Substitutions in an antibody Fv modelled against a MoaD/ThiS family protein

The target, a MoaD/ThiS family protein from the Terrabacteria group: MQVRVRLVAGLSQLAGRPRLELRLEDGATVDDLLRQLGDAHPTLKPGLPSALPVVAGSHARRDQPLHDGDEVSLLSPVAGGAGPTEGGHEWR

The starting antibody Fv: VH: QVHLVQSGSELKKPGASVKVSCKASGYPIKKKLTKWVRQAPGQGLEWMGWIFGGIGRLAYAQGFTGRFVFSLDTSVDTAFLEISSLKTEDTGIYYCATILRKIRDPRRNRSENKYVWGRGTLVTVSS VL: QSVLTQPPSASGTPGQSVNISCSGSSSNIEDYDIYWYQQLPGTAPKLLIYRNNQHQSGVPDRFSGSKSDTSASLAISGLRSEDEADYYCATEPNAFSPTLFGGGTKLTVL

Predicted structure:
């Protein structure tokens, strides 16, 4: 299956591009994606354990299965909310 | 079924504040991001930013970093947009939106995104 | 940083085909998928085309999308009066990257 990875902020900088495509085995999980991504792009590897995966606007579990055509957004803990705006917000 | 219910129209004077609500129906609002979009009268759509309770983060588009505040009340599954020190150029329709993931073809195990928009809240700022 | 540019208006007669263009720099559109929205007067935007050329459910086949490295196009064949609306291109609706909308194109069906 084909899955697209969106790298946000600092992860995009480390990879030198904002988006990657990966071919995964059918039934692969988010954890499988992260492992394969780190193997293919070693500069990302230190940031991947703390990366926050989001699929279709929802926080994805690492054991969550992926589907063909999914896009996984990966946020860096350092620069995720720091685009053109301030990051981090508390809510009630 | 998932939908977003926005608060009614607002008429304000310059210098006042307004708080627009966006109630999530059919899901806990903290489990999905909420994005905000503005449309001035006769103008195009402007992305304002997003808030996501499940990861404790938000972001504002350039130009919306000062007087615009996103917040959530997860006890009533409602997102809020507050605009302070209102200006006449803040007049417009304010939409909230979210994304659904649908499995379009079970035999091919293929997914698609469905985009859900609120009906919009008209905010009018005039003296 | 880069702006999506659309013509401010387009027109056609019933039964004709029209194309609405959407352009930007290679860094803004080459790396992003383009989405197309229809906005009928007084309504919220409705997604027509996602990921450059994929139909949202319920969208007629006479709407089609295409993309090159620096530009995208929405084609509407067999124009009908009900197609009169504003049309917006947008970058992929990634929750965490800025969504850039084009300025919109007002389509008139004469």
């Amino acid at each position: 299956m084909q899955v697209r990875v969106r790298l946000v902020a600092g992860l995009s900088q480390l990879a030198g591009r904002p988006r990657l495509e990966l071919r995964l085995e059918d039934g692969a999980t988010v954890d499988d994606l992260l492992r394969q991504l780190g193997d293919a792009h070693p500069t990302l590897k230190p940031g991947l354990p703390s990366a926050l995966p989001v699929v279709a606007g929802s926080h994805a579990r690492r054991d969550q299965p992926l589907h063909d055509g999914d896009e996984v957004s990966l946020l860096s803990p350092v620069a995720g909310g720091a685009g053109p705006t301030e990051g981090g917000h508390e809510w009630r | 079924q998932v939908h977003l219910v926005q608060s009614g129209s607002e008429l304000k004077k310059p210098g006042a504040s307004v708080k627009v609500s966006c109630k999530a129906s059919g899901y806990p609002i903290k489990k999905k991001l909420t994005k905000w979009v503005r449309q001035a009268p006769g103008q195009g759509l402007e992305w304002m930013g997003w808030i996501f309770g499940g990861i404790g983060r938000l972001a504002y588009a350039q130009g919306f970093t000062g007087r615009f505040v996103f917040s959530l009340d997860t006890s009533v599954d409602t997102a809020f947009l507050e605009i302070s020190s209102l200006k006449t150029e803040d007049t417009g329709i304010y939409y909230c939106a979210t994304i659904l993931r649908k499995i379009r073809d079970p035999r091919r195990n293929r997914s698609e995104n469905k985009y859900v928009w609120g009906r919009g809240t008209l905010v009018t700022v005039s003296s | 940083q880069s702006v999506l540019t659309q013509p401010p208006s387009a027109s056609g007669t019933p039964g004709q085909s029209v194309n609405i263009s959407c352009s930007g720099s290679s860094s803004n559109i080459e790396d992003y998928d383009i989405y197309w929205y229809q906005q009928l007067p007084g309504t919220a935007p409705k997604l027509l085309i996602y990921r450059n050329n994929q139909h949202q459910s319920g969208v007629p086949d006479r709407f089609s999308g295409s993309k090159s490295d620096t530009s995208a196009s929405l084609a509407i064949s067999g124009l009908r009066s009900e197609d009169e609306a504003d049309y917006y291109c947008a970058t992929e609706p990634n929750a965490f990257s800025p969504t850039l909308f084009g300025g919109g194109t007002k389509l008139t069906v004469l």

The modelled site spanned the target's strands and loops. The heavy chain met the Val54 to His59 stretch, the loop carrying His67, Asp68 and Asp70, and the C-terminal tail. The light chain faced Arg4, Arg6 and Arg19, along with a patch around Val54, Ser73 and Leu75.

All structures and outcomes here were computed, and none was confirmed by experiment. Residues are numbered sequentially along each chain.

Trial 1. Heavy-chain S111E (CDR-H3) with light-chain N94D (CDR-L3) produced looser predicted binding than the starting design. Ser111 had hydrogen-bonded to the target's Asp68 and Asp70, and Asn94 had rested against its Arg6. The variant could not be placed reliably, so its contacts were unknown, though a glutamate beside two aspartates may have been repelled.

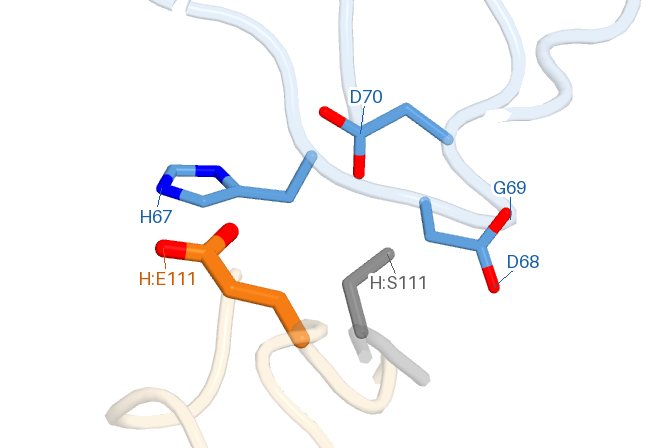
Heavy-chain S111E near the target's Asp68 and Asp70, with the old side chain gray, the new one orange and target residues blue. The close-ups each come from a single predicted structure, whose polar contacts are dashed; the description keeps to bonds found in a majority of the models.

Trial 2. For heavy-chain L58I (CDR-H2) and I103T (CDR-H3), the predicted consequence was little change. Leu58 had packed against the target's His89, which isoleucine only grazed, and Thr103 gave up the contact with His67. New interactions elsewhere, including a salt bridge from light-chain Asp33 to the target's Arg6, may have compensated. The starting design remained the running best.

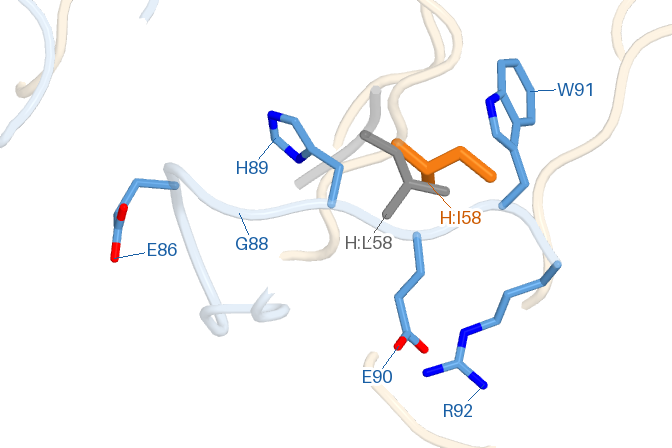
Heavy-chain L58I beside the target's His89 and Trp91.

Trial 3. The variant with heavy-chain L33F (CDR-H1), heavy-chain I99N (CDR-H3) and light-chain R51E (CDR-L2) had weaker modelled binding than the running best. Leu33, Ile99 and Arg51 had lain against the target's Gly57, Ala56 and Arg4, respectively. Glutamate might seem a natural partner for Arg4, but the target's Asp70 and Glu71 were also nearby. With no dependable pose, no single substitution could be blamed.

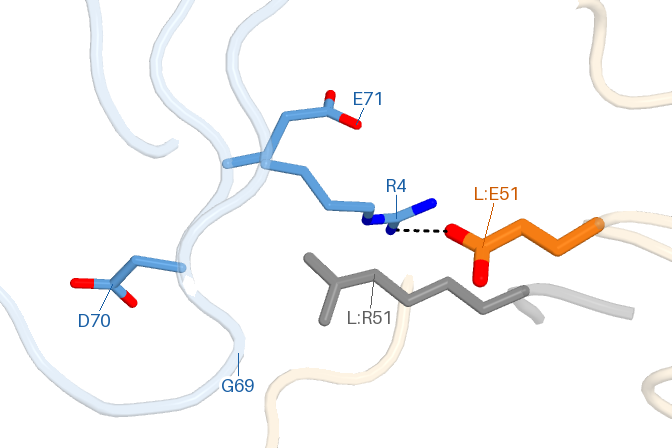
Light-chain R51E near the target's Arg4, Gly69 and Glu71.

Trial 4. Given heavy-chain K114S (CDR-H3) and light-chain Y32G (CDR-L1), the binder was expected to bind better. Position 114 had no lasting target contact in either form. Tyr32 had only brushed the target's Arg6, Pro18 and Arg19, whereas Gly32 made a backbone hydrogen bond to Arg19, and neighboring Asp33 gained a salt bridge to Arg6. Removing the ring may have let the loop settle against these arginines, although neither substitution was tested alone. Both were carried forward.

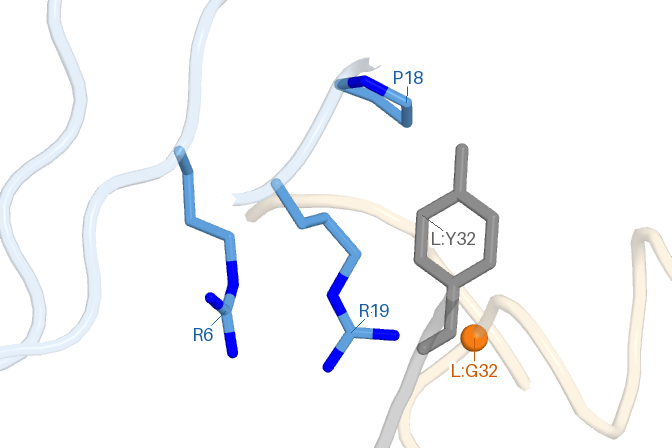
Light-chain Y32G beside the target's Arg6, Pro18 and Arg19.

Trial 5. On prediction, heavy-chain F52Y (CDR-H2), heavy-chain N109F (CDR-H3) and light-chain D31S (CDR-L1) made binding far weaker. Phe52 had nestled against the target's Val54, Gly57, Ser58 and His59. Asn109 had contacted His67 and Asp68, and the Asp31 backbone had bonded to Arg19. An added hydroxyl in a snug site, a bulky ring or a lost negative charge could each have hurt, but the pose was too uncertain to tell.

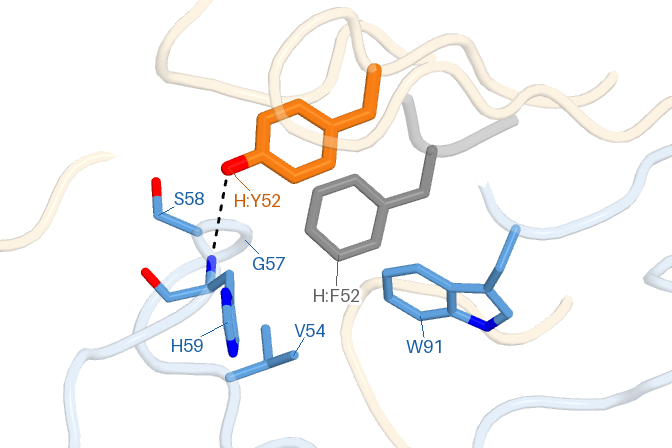
Heavy-chain F52Y among the target's Val54, Gly57, Ser58 and His59.

Trial 6. Heavy-chain W50I, G53L and I55W, all in CDR-H2, produced looser predicted binding than the running best. Neither Ile50 nor Leu53 held a target contact, and their predecessors had offered little. Ile55 had touched the target's Leu52, while Trp55 also reached Leu75, Ser76 and Pro77. Meanwhile heavy-chain Arg57 lost its Ser76 hydrogen bond and Pro77 packing, so the larger ring seemed to take over a neighbor's contacts.

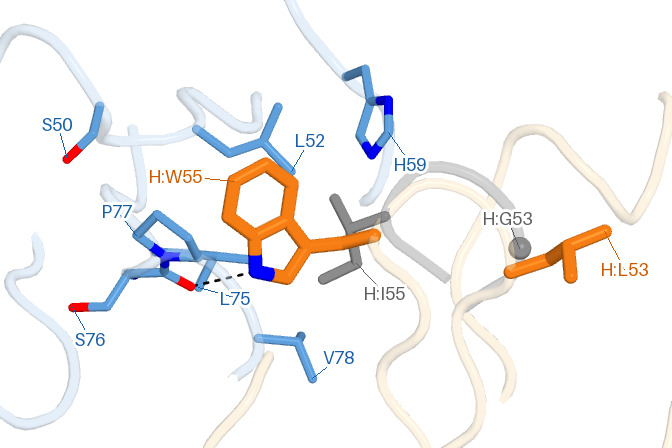
Heavy-chain I55W and G53L near the target's Leu52, Leu75, Ser76 and Pro77.

Trial 7. For heavy-chain G54N and R57T (CDR-H2) with light-chain F96W (CDR-L3), the computed result was a loss in binding. Asn54, like glycine, barely met the target. Arg57 had hydrogen-bonded to the target backbone from Ser76 to Val78, which the short threonine did not reach. Phe96 had covered the target's Val54, Ser73 and Leu75, but tryptophan kept only Leu75. The pose also shifted, making the causes hard to separate.

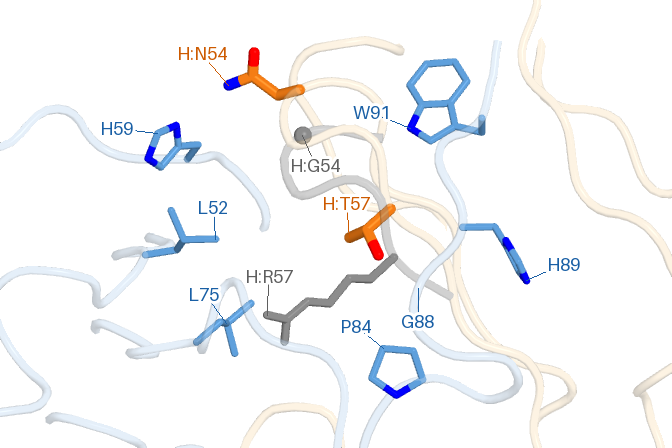
Heavy-chain R57T and G54N near the target's His59, His89 and Trp91.

Trial 8. The variant with light-chain G32P (CDR-L1) and R51K (CDR-L2) had weaker modelled binding than the running best. Proline, which is rigid and has no backbone NH, lost the hydrogen bond from position 32 to the target's Arg19. Lys51 bonded to the target's Gly69 backbone but no longer lay against Arg4. Either loss could have mattered.

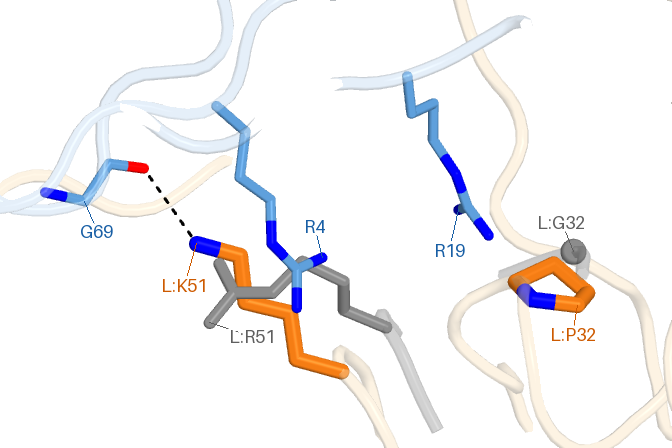
Light-chain R51K and G32P near the target's Arg4, Arg19 and Gly69.

Trial 9. Given heavy-chain I55V and R57Y (CDR-H2) plus R110S (CDR-H3), the binder was expected to bind far worse. Ile55 had packed against the target's Leu52, Arg57 had held the Ser76 to Val78 backbone, and Arg110 had only skimmed Asp68. No trustworthy pose emerged. As in trial 7, losing an arginine suited to bonding backbone carbonyls was a plausible but unisolated cause.

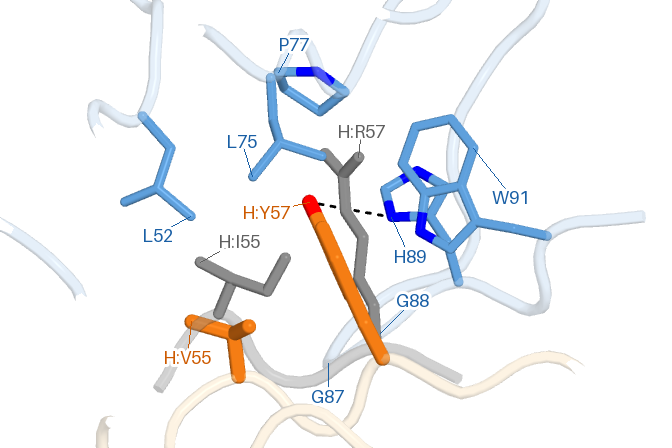
Heavy-chain R57Y and I55V near the target's Leu52, Pro77 and Trp91.

Trial 10. On prediction, heavy-chain G54H (CDR-H2) left binding about the same. Histidine packed against the target's His59, which glycine had hardly touched, but heavy-chain Phe52 lost that same partner. Heavy-chain Arg57 also traded its Ser76 bond and Pro77 packing for the target's Trp91. The exchanges apparently balanced, and the substitution was not kept.

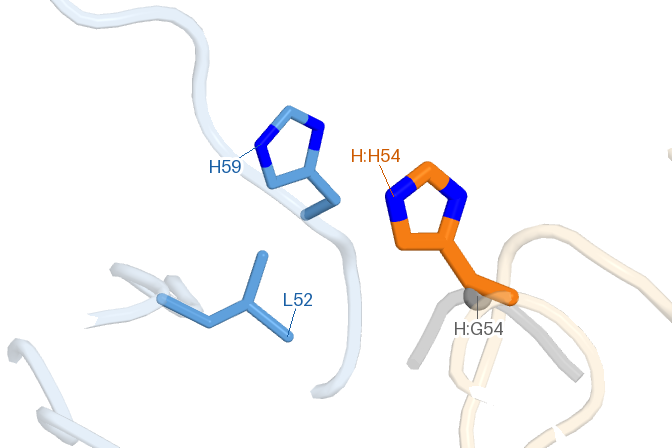
Heavy-chain G54H beside the target's Leu52 and His59.

Trial 11. Heavy-chain I99E (CDR-H3) produced looser predicted binding than the running best. Both side chains packed against the target's Ala56, so the contacts alone did not explain the result. A carboxylate against a methyl group probably paid for shedding water without gaining a charged partner. A preference for nonpolar character here would also fit trial 3, which included I99N.

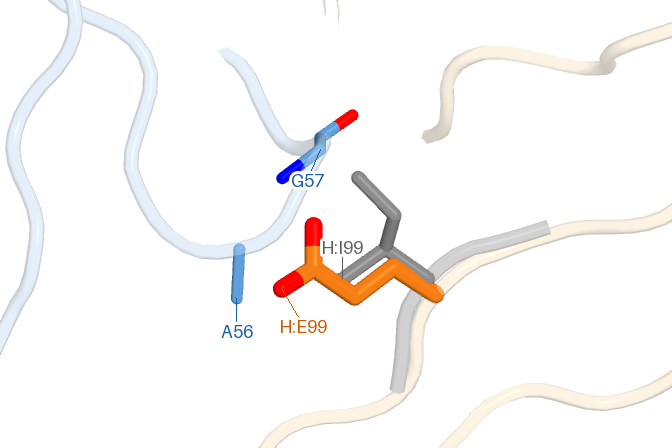
Heavy-chain I99E beside the target's Ala56 and Gly57.

Trial 12. For light-chain G32K (CDR-L1), the predicted consequence was a loss in binding. The backbone hydrogen bond to the target's Arg19 disappeared, leaving only a glancing contact. A long, positively charged side chain was probably a poor neighbor for that arginine.

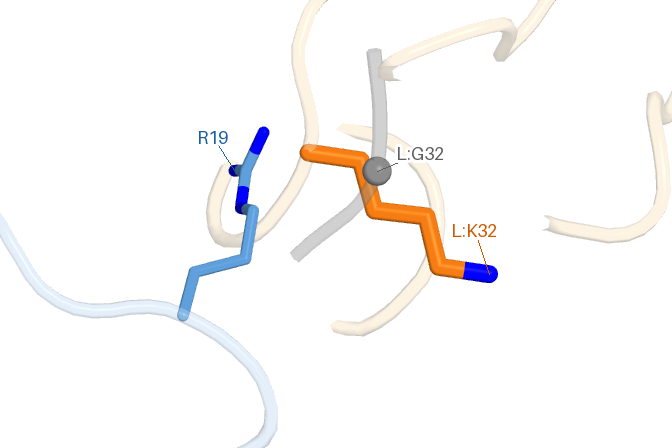
Light-chain G32K beside the target's Arg19.

Trial 13. The variant with heavy-chain G56Q (CDR-H2), heavy-chain R110P (CDR-H3) and light-chain D31V (CDR-L1) had weaker modelled binding than the running best. Gln56 lost glycine's backbone bond to the target's His89. Pro110 remained marginal, while Val31 kept the bond to the target's Arg19 and added packing against Pro18. Heavy-chain Leu33 and Ser111 lost backbone bonds to the target's Gly57 and Asp68, suggesting that the loops had been disturbed.

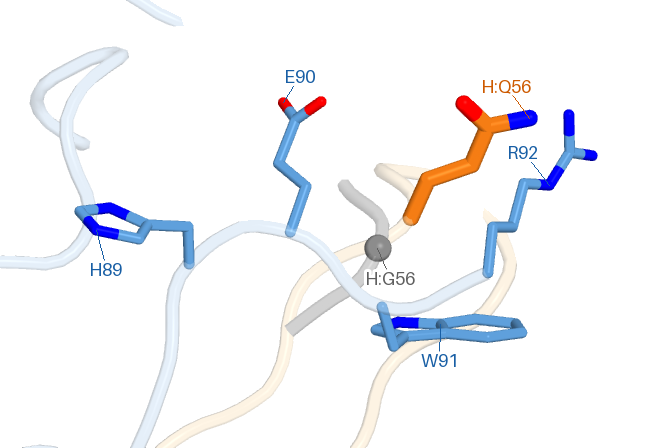
Heavy-chain G56Q near the target's His89 and Trp91.

Trial 14. Given light-chain A95V (CDR-L3), the binder was expected to bind better. Alanine had made no consistent contact, whereas valine lightly touched the target's Gly57, Glu71 and Ser73. The branched side chain may have filled a small gap, though such faint contacts explained the gain only in part. This variant became the running best.

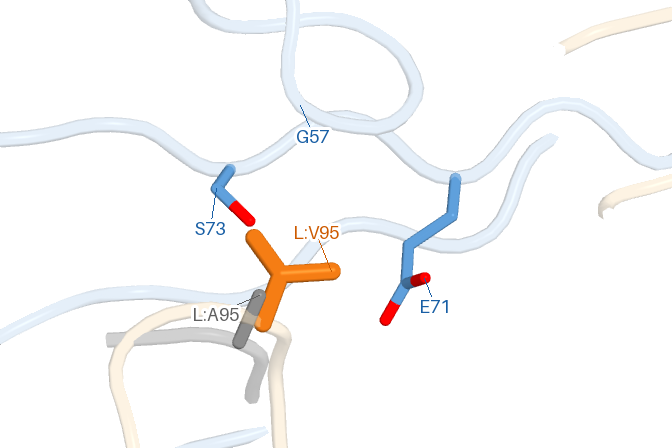
Light-chain A95V near the target's Gly57, Glu71 and Ser73.

Trial 15. On prediction, heavy-chain K32N (CDR-H1), heavy-chain I51V (CDR-H2) and light-chain G32N (CDR-L1) made binding far stronger. Heavy-chain Asn32 kept lysine's hydrogen bond to the target's Ser58 and also packed against it. Val51 retained contact with the target's Trp91, and light-chain Asn32 only brushed Arg19, as glycine by then did. New backbone bonds joined heavy-chain Lys31 to the target's His59 and Ile99 to its Gly57. The shorter heavy-chain residue 32 may have allowed a closer fit, but credit belonged to the three together, and all were kept.

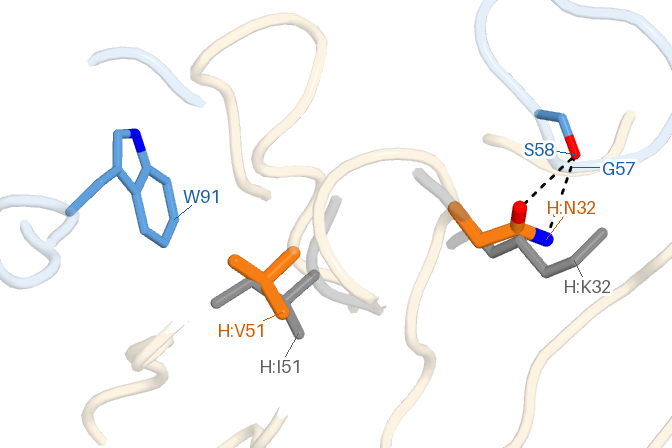
Heavy-chain K32N and I51V near the target's Gly57, Ser58 and Trp91.

The trial 15 design was the overall best, with a confidently modelled interface and far stronger predicted binding than the start. It carried heavy-chain K32N, I51V and K114S and light-chain Y32N and A95V.

Its sequence: VH: QVHLVQSGSELKKPGASVKVSCKASGYPIKKNLTKWVRQAPGQGLEWMGWVFGGIGRLAYAQGFTGRFVFSLDTSVDTAFLEISSLKTEDTGIYYCATILRKIRDPRRNRSENSYVWGRGTLVTVSS VL: QSVLTQPPSASGTPGQSVNISCSGSSSNIEDNDIYWYQQLPGTAPKLLIYRNNQHQSGVPDRFSGSKSDTSASLAISGLRSEDEADYYCATEPNVFSPTLFGGGTKLTVL

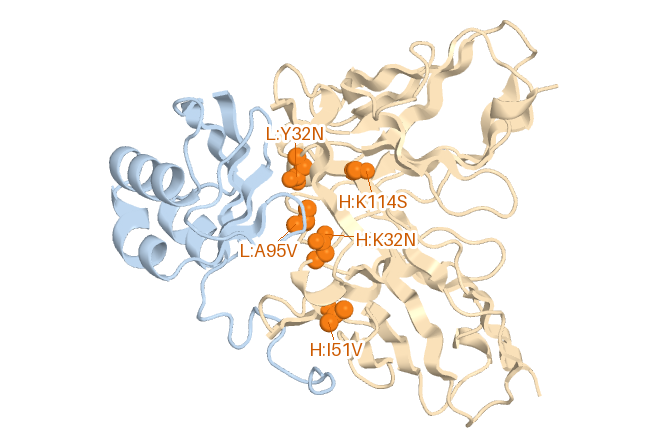
The final complex, with the target pale blue, the binder pale orange and side chains that differ from the start as orange spheres.

The predictions favored a close fit to the target's Val54 to His59 stretch, using backbone bonds from heavy-chain residues 31, 33 and 99, a compact polar Asn32, and nonpolar Phe52 and Ile99. The target's His67 to Asp70 loop was met by heavy-chain Arg101, which bridged to Asp70, and by the small hydrogen-bonding Ser111. Heavy-chain Arg57 bonded to the target backbone at Ser76 and Pro77, while Val51, Leu58 and Leu72 gave its Trp91 aliphatic partners. On the light chain, the favored design set acidic Asp33 against the target's Arg6 and Arg19, Phe96 over its Val54, Ser73 and Leu75, and a modestly enlarged Val95 alongside.

The clearest things to avoid, on these predictions, were glutamate at heavy-chain 99 and lysine at light-chain 32. Evidence from combined substitutions also cautioned against acid at heavy-chain 111, replacing heavy-chain Arg57, proline in the contact loops, and larger rings at heavy-chain 52 or 55 or light-chain 96.